An exposed phenylalanine sits on one helix of the target, the C-terminal domain-containing protein of the chromosomal replication initiator DnaA family, in a site that mixes hydrophobic and charged side chains. The binder is a helical miniprotein of 92 residues.

Target sequence: MGSIKNFDFVINSENIFLDKDYGKPISERLSIILRRNTSKKDYADIAIRSNVSFSTIRDVIYRTNSLTKVNAKAISLLIHAAYENSIAHKLQAEGDILFLDNLLKV

Starting binder sequence: MRSPLFERARELLEASREVLIRIARRAGGSEDEAWALLVYRIIRIYRNNPEKLEALGELAAELFEEILRRAPDEYPELVEEFREVIREIRRR

Backbone model:
């Protein structure tokens, strides 16, 4: 049996935020990226996994609530989700480009 | 030998693995734990984006088989989940 019991806990163990980040909204750039690359399904899944409410997650993402040490756990998981979804988007786009390139070369 | 898209996909997954290696080492883990975190991430990517990964078809399946061949003994349930992802992709 491997040593990892909870993959989400291990992934989320890295502290992404500095003490100065707490008590204020996340950056506008981060907000835009998260909103672009995650969905209500991600918010719901992460709410269960982090024990941070769906509405708190939404409000932090839309910059109507501040980042705190408690809700940062959920935001870290969401950053990983956005990164993962972005990989899927990039692979689809690269595959599409290769397909279209073959059509345009004729 | 391998398509440019296959090589690009491998590069992208390998780049994301670097962060997971650091996380695994901080948790006291080995390459087995880094492998497990990578596979966990891939399963999450598929579950959240099934149509995008299924559109890659056999390319994604072959890449994931390459990763599966390196499976350690310590994570049999994760290995079985990953096999199921590969089967789903091949079903199209």
């Amino acid at each position: 049996m491997g040593s990892i019991k909870n993959f989400d806990f291990v992934i989320n163990s890295e502290n992404i935020f500095l003490d100065k980040d707490y008590g204020k909204p996340i950056s506008e750039r981060l907000s835009i990226i998260l909103r672009r690359n995650t969905s209500k399904k991600d918010y719901a899944d992460i709410a269960i996994r982090s024990n941070v409410s769906f509405s708190t997650i939404r409000d932090v993402i839309y910059r109507t609530n501040s980042l705190t040490k408690v809700n940062a756990k959920a935001i870290s998981l969401l950053i990983h989700a956005a990164y993962e979804n972005s990989i899927a988007h990039k692979l689809q786009a690269e595959g599409d480009i290769l397909f279209l390139d073959n059509l345009l070369k004729v | 030998m391998r398509s440019p898209l296959f090589e690009r996909a491998r590069e992208l997954l390998e780049a994301s693995r670097e962060v997971l290696i650091r996380i695994a080492r901080r948790a006291g883990g080995s390459e087995d734990e880094a492998w497990a975190l990578l596979v966990y991430r891939i399963i999450r990517i598929y579950r959240n984006n099934p149509e995008k990964l299924e559109a890659l078809g056999e390319l994604a399946a072959e890449l994931f088989e390459e990763i599966l061949r390196r499976a350690p003994d310590e994570y049999p349930e994760l290995v079985e989940e990953f096999r199921e992802v590969i089967r789903e992709i091949r079903r199209r």

Every complex described here is modeled, and every binding outcome is a prediction rather than a measurement. Each trial makes mutations in the running best, which at first is the starting binder.

Do Glu33 to Met and Glu74 to Arg undermine what the running best does well? Yes, predicted binding falls sharply. Binder Glu33, on helix 2, only grazes target Ile4, and Glu74, in a loop, has no lasting contact. The variant cannot be placed reliably on the target, a result these sparse contacts do not explain.

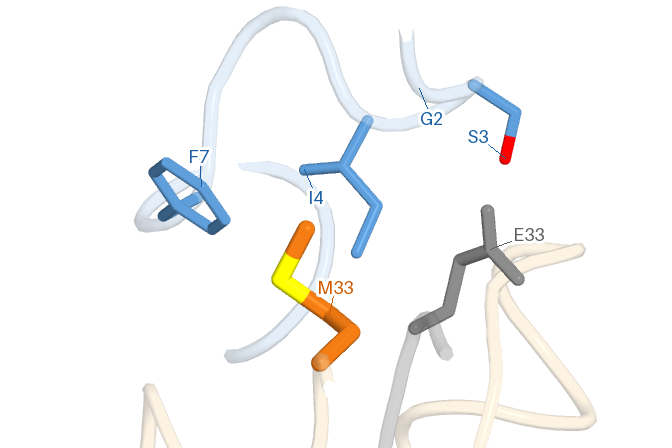
Glu33 to Met is overlaid on the earlier pose near target Ile4 and Phe7, with the old side chain gray, the new one orange and target residues blue. Only one of the repeated predictions is pictured each time, with dashes for its possible hydrogen bonds; the discussion ignores those that don't recur across predictions.

True or false: Arg8 to Asp with Leu78 to Tyr makes a weaker binder. True, it is predicted to be much weaker. Arg8, on binder helix 1, forms a salt bridge with target Glu94, while Leu78, on helix 5, rests against target Phe7. Aspartate would face a like charge and tyrosine may crowd the ring, so either could be responsible.

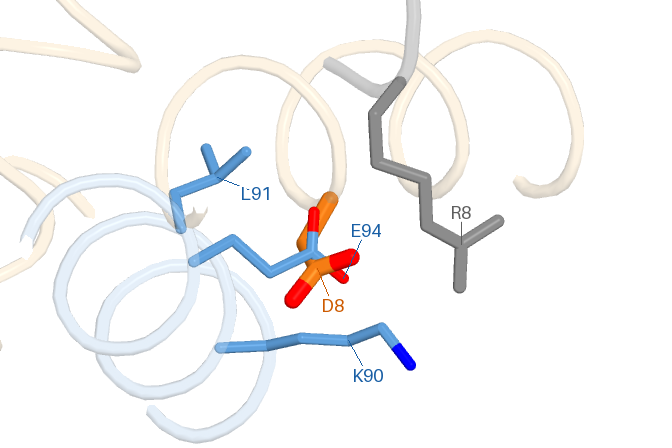
Arg8 to Asp is overlaid on the earlier pose near target Lys90, Leu91 and Glu94.

Do Arg47 to His and Leu53 to Phe leave affinity intact? Yes, predicted affinity is about the same. Binder position 47 gives up a faint touch on target Lys41. On helix 3, Leu53 only brushes target Ala88, whereas phenylalanine reaches target Leu91, and binder Ile45 gains contact with Ala88. The added packing brings no clear benefit, so the starting design remains the running best.

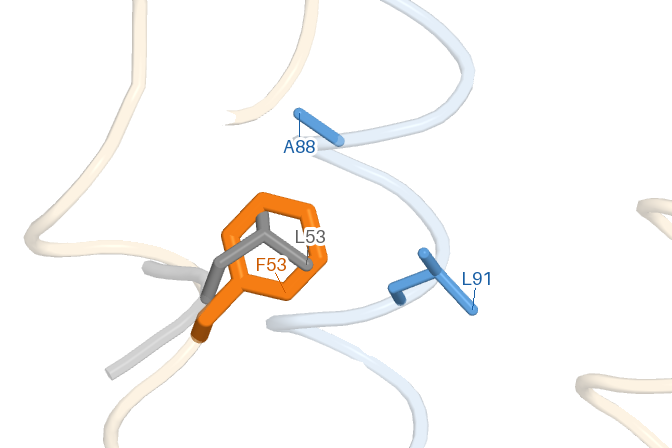
Leu53 to Phe is shown with target Ala88 and Leu91.

Suppose a trial swaps Leu5 to Glu, Lys52 to Tyr and Glu74 to Arg. Would that be an upgrade? No, it is a large predicted downgrade. Binder Leu5 lies against target Glu94, Gly95 and Leu98, and binder Lys52 against target Ala88, His89 and Gln92. Glutamate at position 5 would put one acid beside another, a plausible cost, though the three mutations are not tested separately.

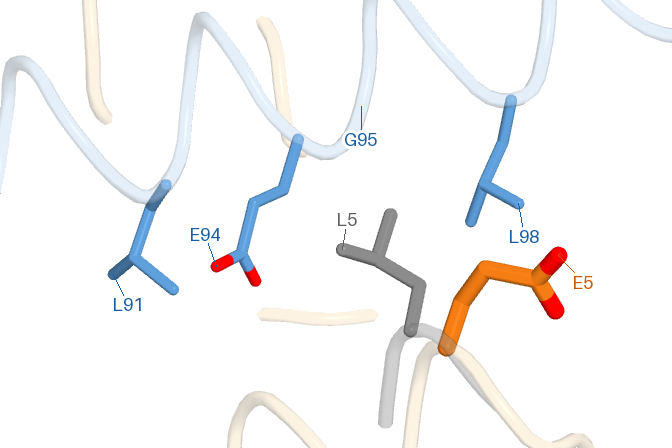
Leu5 to Glu is overlaid on the earlier pose near target Glu94, Gly95 and Leu98.

Briefly: what do Arg26 to Tyr and Tyr75 to Ile do to binding? They severely impair it in the model. Binder Arg26 pairs with target Glu14, and the binder's loop residue Tyr75 leans on target Phe7. Losing a charge pair and an aromatic contact together may loosen this end of the interface.

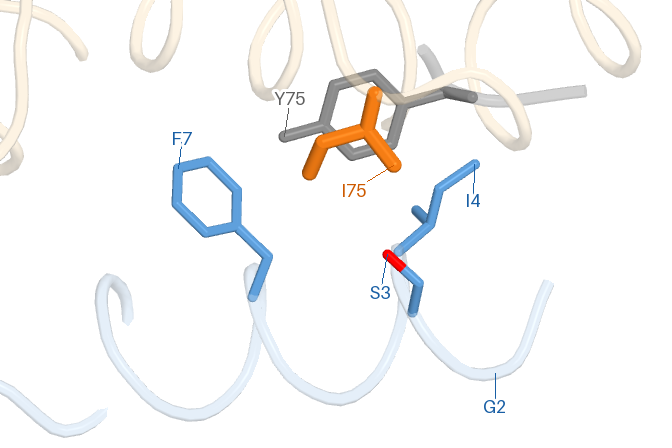
Tyr75 to Ile is shown with target Ile4 and Phe7.

Do Arg41 to His, Arg44 to Gln and Tyr75 to Arg undermine the running best? Yes, computed binding is far poorer. Both original arginines reach from binder helix 2 to form salt bridges with target Glu84, and Arg41 also hydrogen bonds to target His80 and lies against Tyr83. Their shorter, largely neutral replacements probably cannot sustain this network, and the binder's ring beside target Phe7 disappears too.

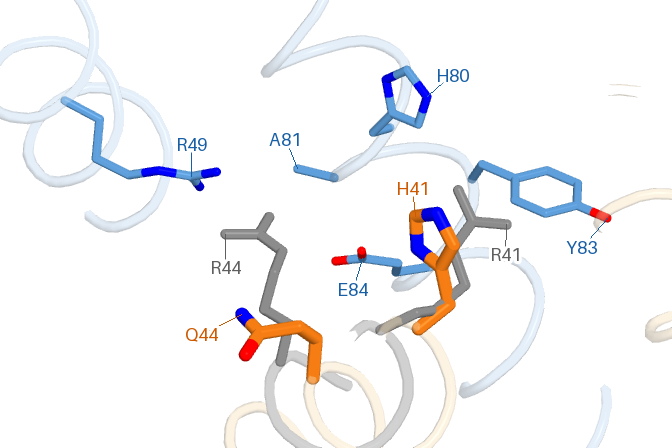
Arg41 to His and Arg44 to Gln are shown with target His80, Tyr83 and Glu84.

True or false: Ile45 to Ala with Asn49 to Tyr weakens binding. True, the predicted loss is large. Binder Ile45 covers target Glu84 and Ile87, while Asn49, in the following loop, hydrogen bonds to target Asn85 and touches Ala88. Alanine may leave a gap, and tyrosine may be too bulky for that close polar contact.

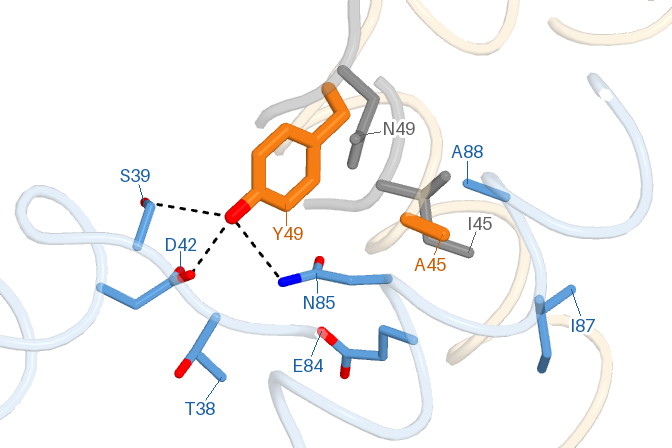
Ile45 to Ala and Asn49 to Tyr are shown with target Glu84, Asn85, Ile87 and Ala88.

Do Arg26 to Glu, Ile45 to Ala and Lys52 to Tyr leave affinity intact? No, predicted affinity drops steeply. The mutations reverse the charge facing target Glu14, trim the side chain against target Ile87 and put a rigid ring near target His89. The latter two have each appeared in another poor variant, but never alone.

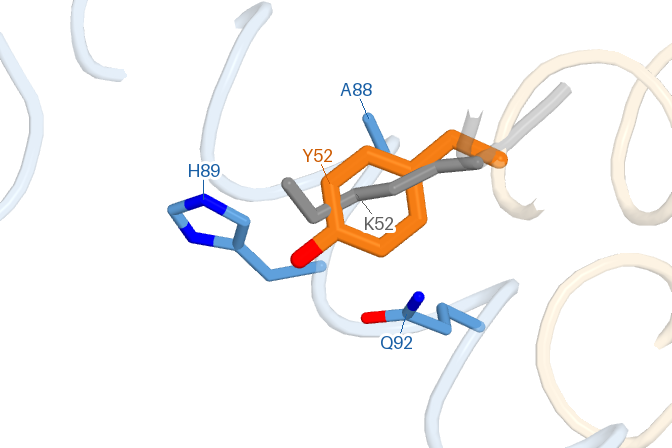
Lys52 to Tyr is overlaid on the earlier pose near target Ala88, His89 and Gln92.

Suppose Leu12 to Arg and Glu74 to Leu go in together. Is that an upgrade? No, the model gives a major downgrade. Binder Leu12, on helix 1, nestles against target Lys90 and Leu91, while position 74 has no steady partner. Arginine would bring positive charge beside a lysine, which may spoil a contact better suited to hydrocarbon.

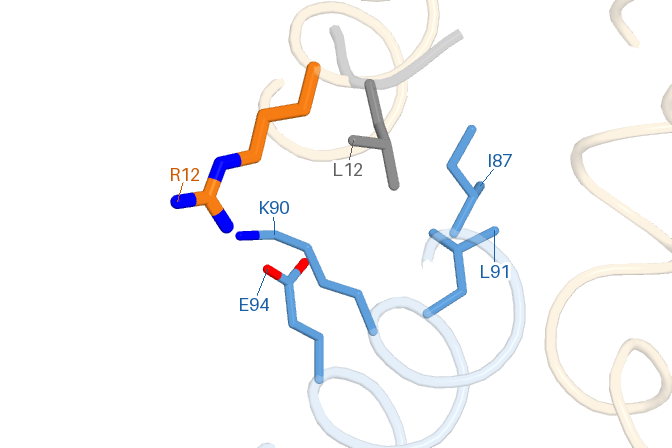
Leu12 to Arg is overlaid on the earlier pose near target Lys90 and Leu91.

Briefly: how do Arg41 to Met, Arg44 to Tyr and Lys52 to Arg affect binding? They greatly impair predicted binding. Methionine and tyrosine offer packing surface, but neither can form a salt bridge with target Glu84. That seems a likelier cause than the conservative mutation at binder position 52.

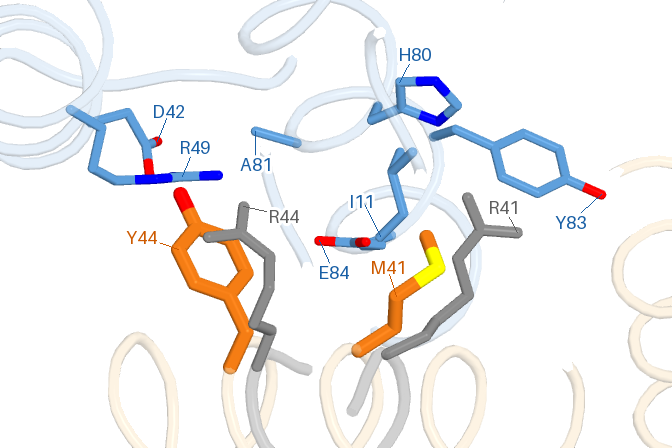
Arg41 to Met and Arg44 to Tyr are overlaid on the earlier pose near target His80, Tyr83 and Glu84.

Do Val19 to Thr and Glu74 to Arg undermine what the running best does well? No, they build on it, and predicted binding improves. Neither binder position contacts the target steadily before or after, although binder Tyr40 gains packing against target Ile4. The effect may be indirect, and neither mutation can take sole credit, especially as Arg74 also appears in two much poorer variants. Both are carried forward in the new running best.

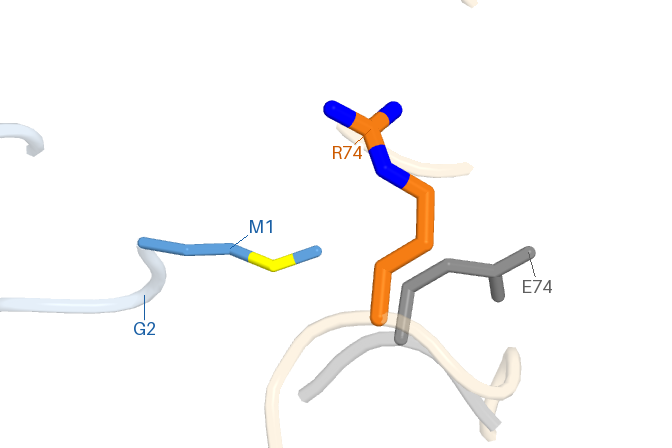
Glu74 to Arg is shown with target Met1 and Gly2.

True or false: Arg41 to Pro with Arg74 to Ile makes a weaker binder. True, it is expected to be far weaker. Proline cannot reproduce the bonds from binder Arg41 to target His80 and Glu84, and lacking a backbone amide hydrogen, it may also distort helix 2. Binder Arg74 has no stable contact to lose.

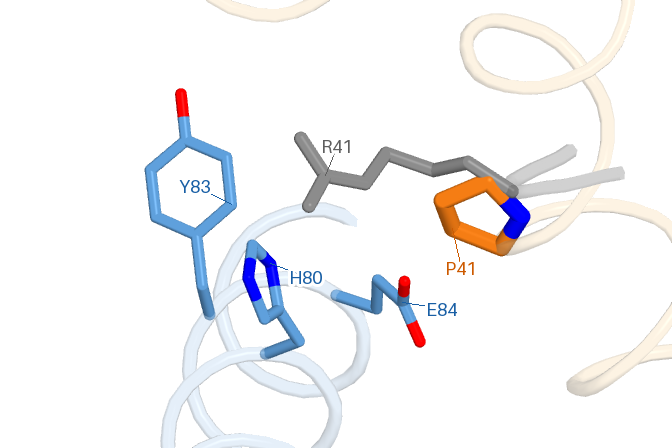
Arg41 to Pro is overlaid on the earlier pose near target His80, Tyr83 and Glu84.

Do Glu33 to Phe and Arg41 to Ala leave affinity intact? No, computed affinity falls a long way. Binder Glu33 has no regular partner here, whereas Arg41 engages target His80, Tyr83 and Glu84. Alanine suits a helix, which points toward the missing arginine side chain, though the new phenylalanine may contribute.

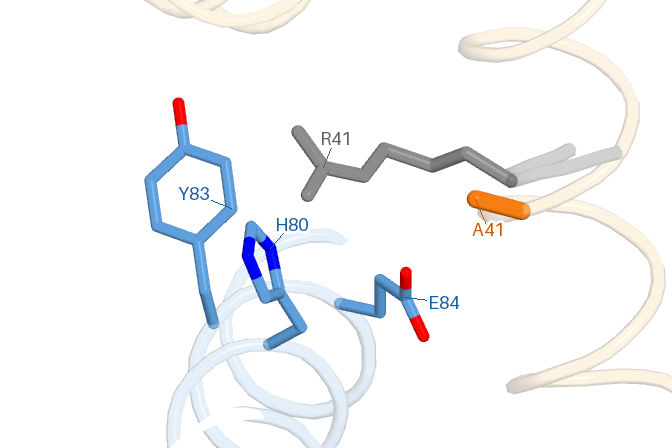
Arg41 to Ala is overlaid on the earlier pose near target His80, Tyr83 and Glu84.

Suppose the mutations are Arg8 to Gly, Tyr40 to Phe and Leu78 to Arg. Is that an upgrade? No, it is a steep predicted downgrade. Binder Tyr40, on helix 2, sits against target Ile4, Phe7 and Ile11 and hydrogen bonds to target Asp8 and Arg49. Phenylalanine keeps the ring but lacks the hydroxyl. Losing the bridge to target Glu94, or placing a charge beside Phe7, could matter as much.

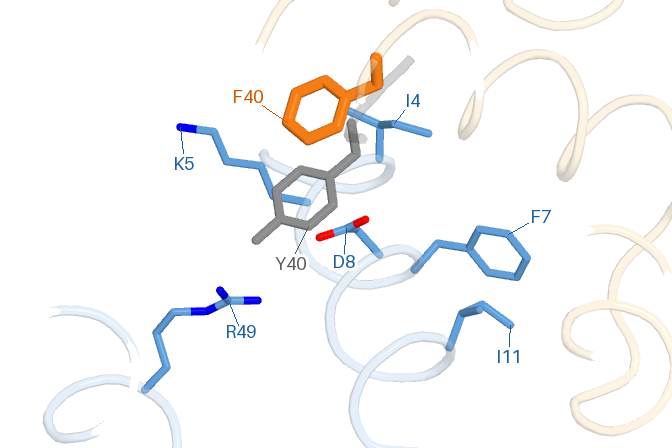
Tyr40 to Phe is shown with target Ile4, Phe7, Asp8, Ile11 and Arg49.

Briefly: what becomes of binding with Arg8 to Glu, Tyr40 to Asp and Arg74 to Glu? It is predicted to suffer badly. In the earlier pose, binder Glu8 would face target Glu94, and binder Asp40 would lie near target Asp8. Repulsion at both places, plus the lost ring, plausibly explains why no convincing complex emerges.

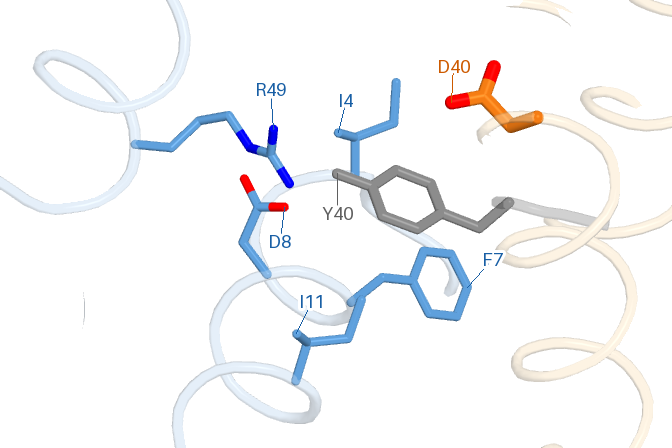
Tyr40 to Asp is overlaid on the earlier pose near target Phe7, Asp8 and Ile11.

Do Leu12 to Val, Tyr40 to Arg and Leu78 to Ala undermine the running best? No, they improve its predicted binding, and all three are carried forward. Binder Val12 keeps target Lys90 and exchanges Leu91 for Ile87. Binder Arg40 gives up tyrosine's hydrogen bonds and lies along target Ile4, Lys5 and Asp8, where the acid may offset the lysine's like charge. Binder Ala78 no longer reaches target Phe7.

The whole pose shifts: binder Ala27 and Glu33 now meet target Phe7 as binder Ala36 leaves it, and binder Arg44 escapes the nearby positive charge of target Arg49. The gain may come from this reseating, and cannot be assigned to one mutation.

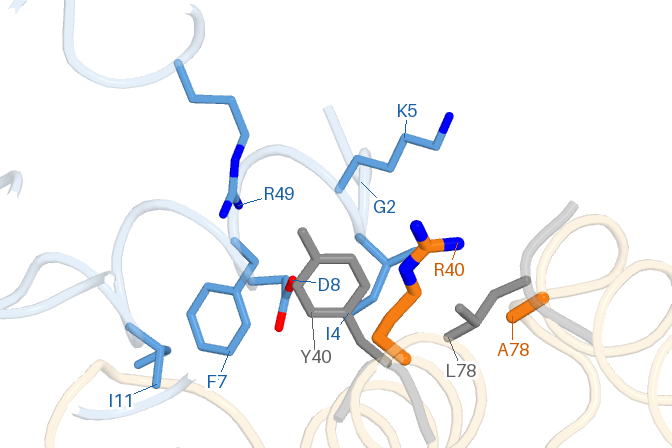
Tyr40 to Arg and Leu78 to Ala are shown with target Ile4, Lys5, Phe7 and Asp8.

True or false: Glu33 to Pro with Tyr75 to Glu weakens binding. True, modeled binding is far weaker. In the shifted pose, binder Glu33 rests on target Phe7 and binder Tyr75 on target Ile4. Proline may disturb helix 2, and glutamate is probably a poor substitute for a ring against isoleucine.

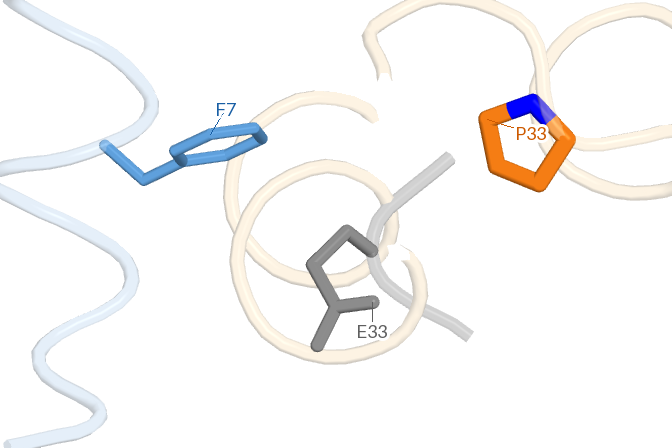
Glu33 to Pro is overlaid on the earlier pose beside target Phe7.

The best design overall carries Leu12 to Val, Val19 to Thr, Tyr40 to Arg, Glu74 to Arg and Leu78 to Ala. It is predicted to bind far better than the start, with a confidently modeled interface.

Final binder sequence: MRSPLFERAREVLEASRETLIRIARRAGGSEDEAWALLVRRIIRIYRNNPEKLEALGELAAELFEEILRRAPDRYPEAVEEFREVIREIRRR

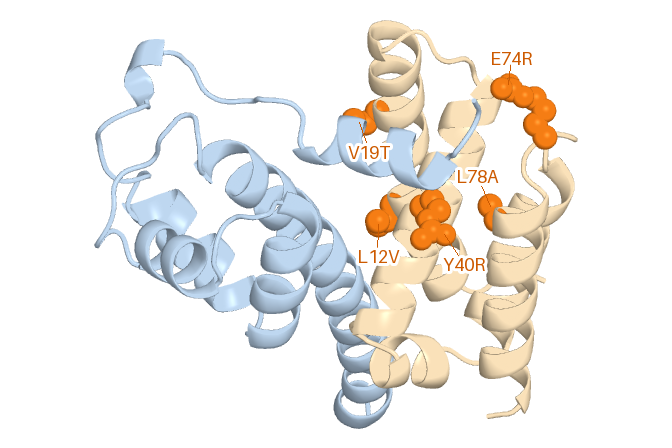
The final complex shows the target in pale blue, the binder in pale orange and the mutated side chains as orange spheres.

What does this target want from a binder? The predictions favor arginines facing its acids: binder Arg41 and Arg44 at target Glu84, Arg44 also bridging to target Asp8, and binder Arg8 at target Glu94. Around them they favor aliphatic side chains at binder positions 5, 12, 45 and 56, along the target helix from Ile87 to Gly95, with binder Asn49 hydrogen bonding to target Asn85 and binder Lys52 lying against target His89.

Target Ile4, Phe7 and Ile11 stay covered in the favored model, by binder residues including Ile23, Ala27, Glu33, Leu37 and Tyr75. Binder position 40 accepts tyrosine or, alongside smaller residues at 12 and 78, arginine.

The predictions disfavor variants that set acid against acid, remove Arg41, put charges into hydrophobic contacts or introduce proline into helix 2. Because every trial combines mutations, each of these preferences remains an inference.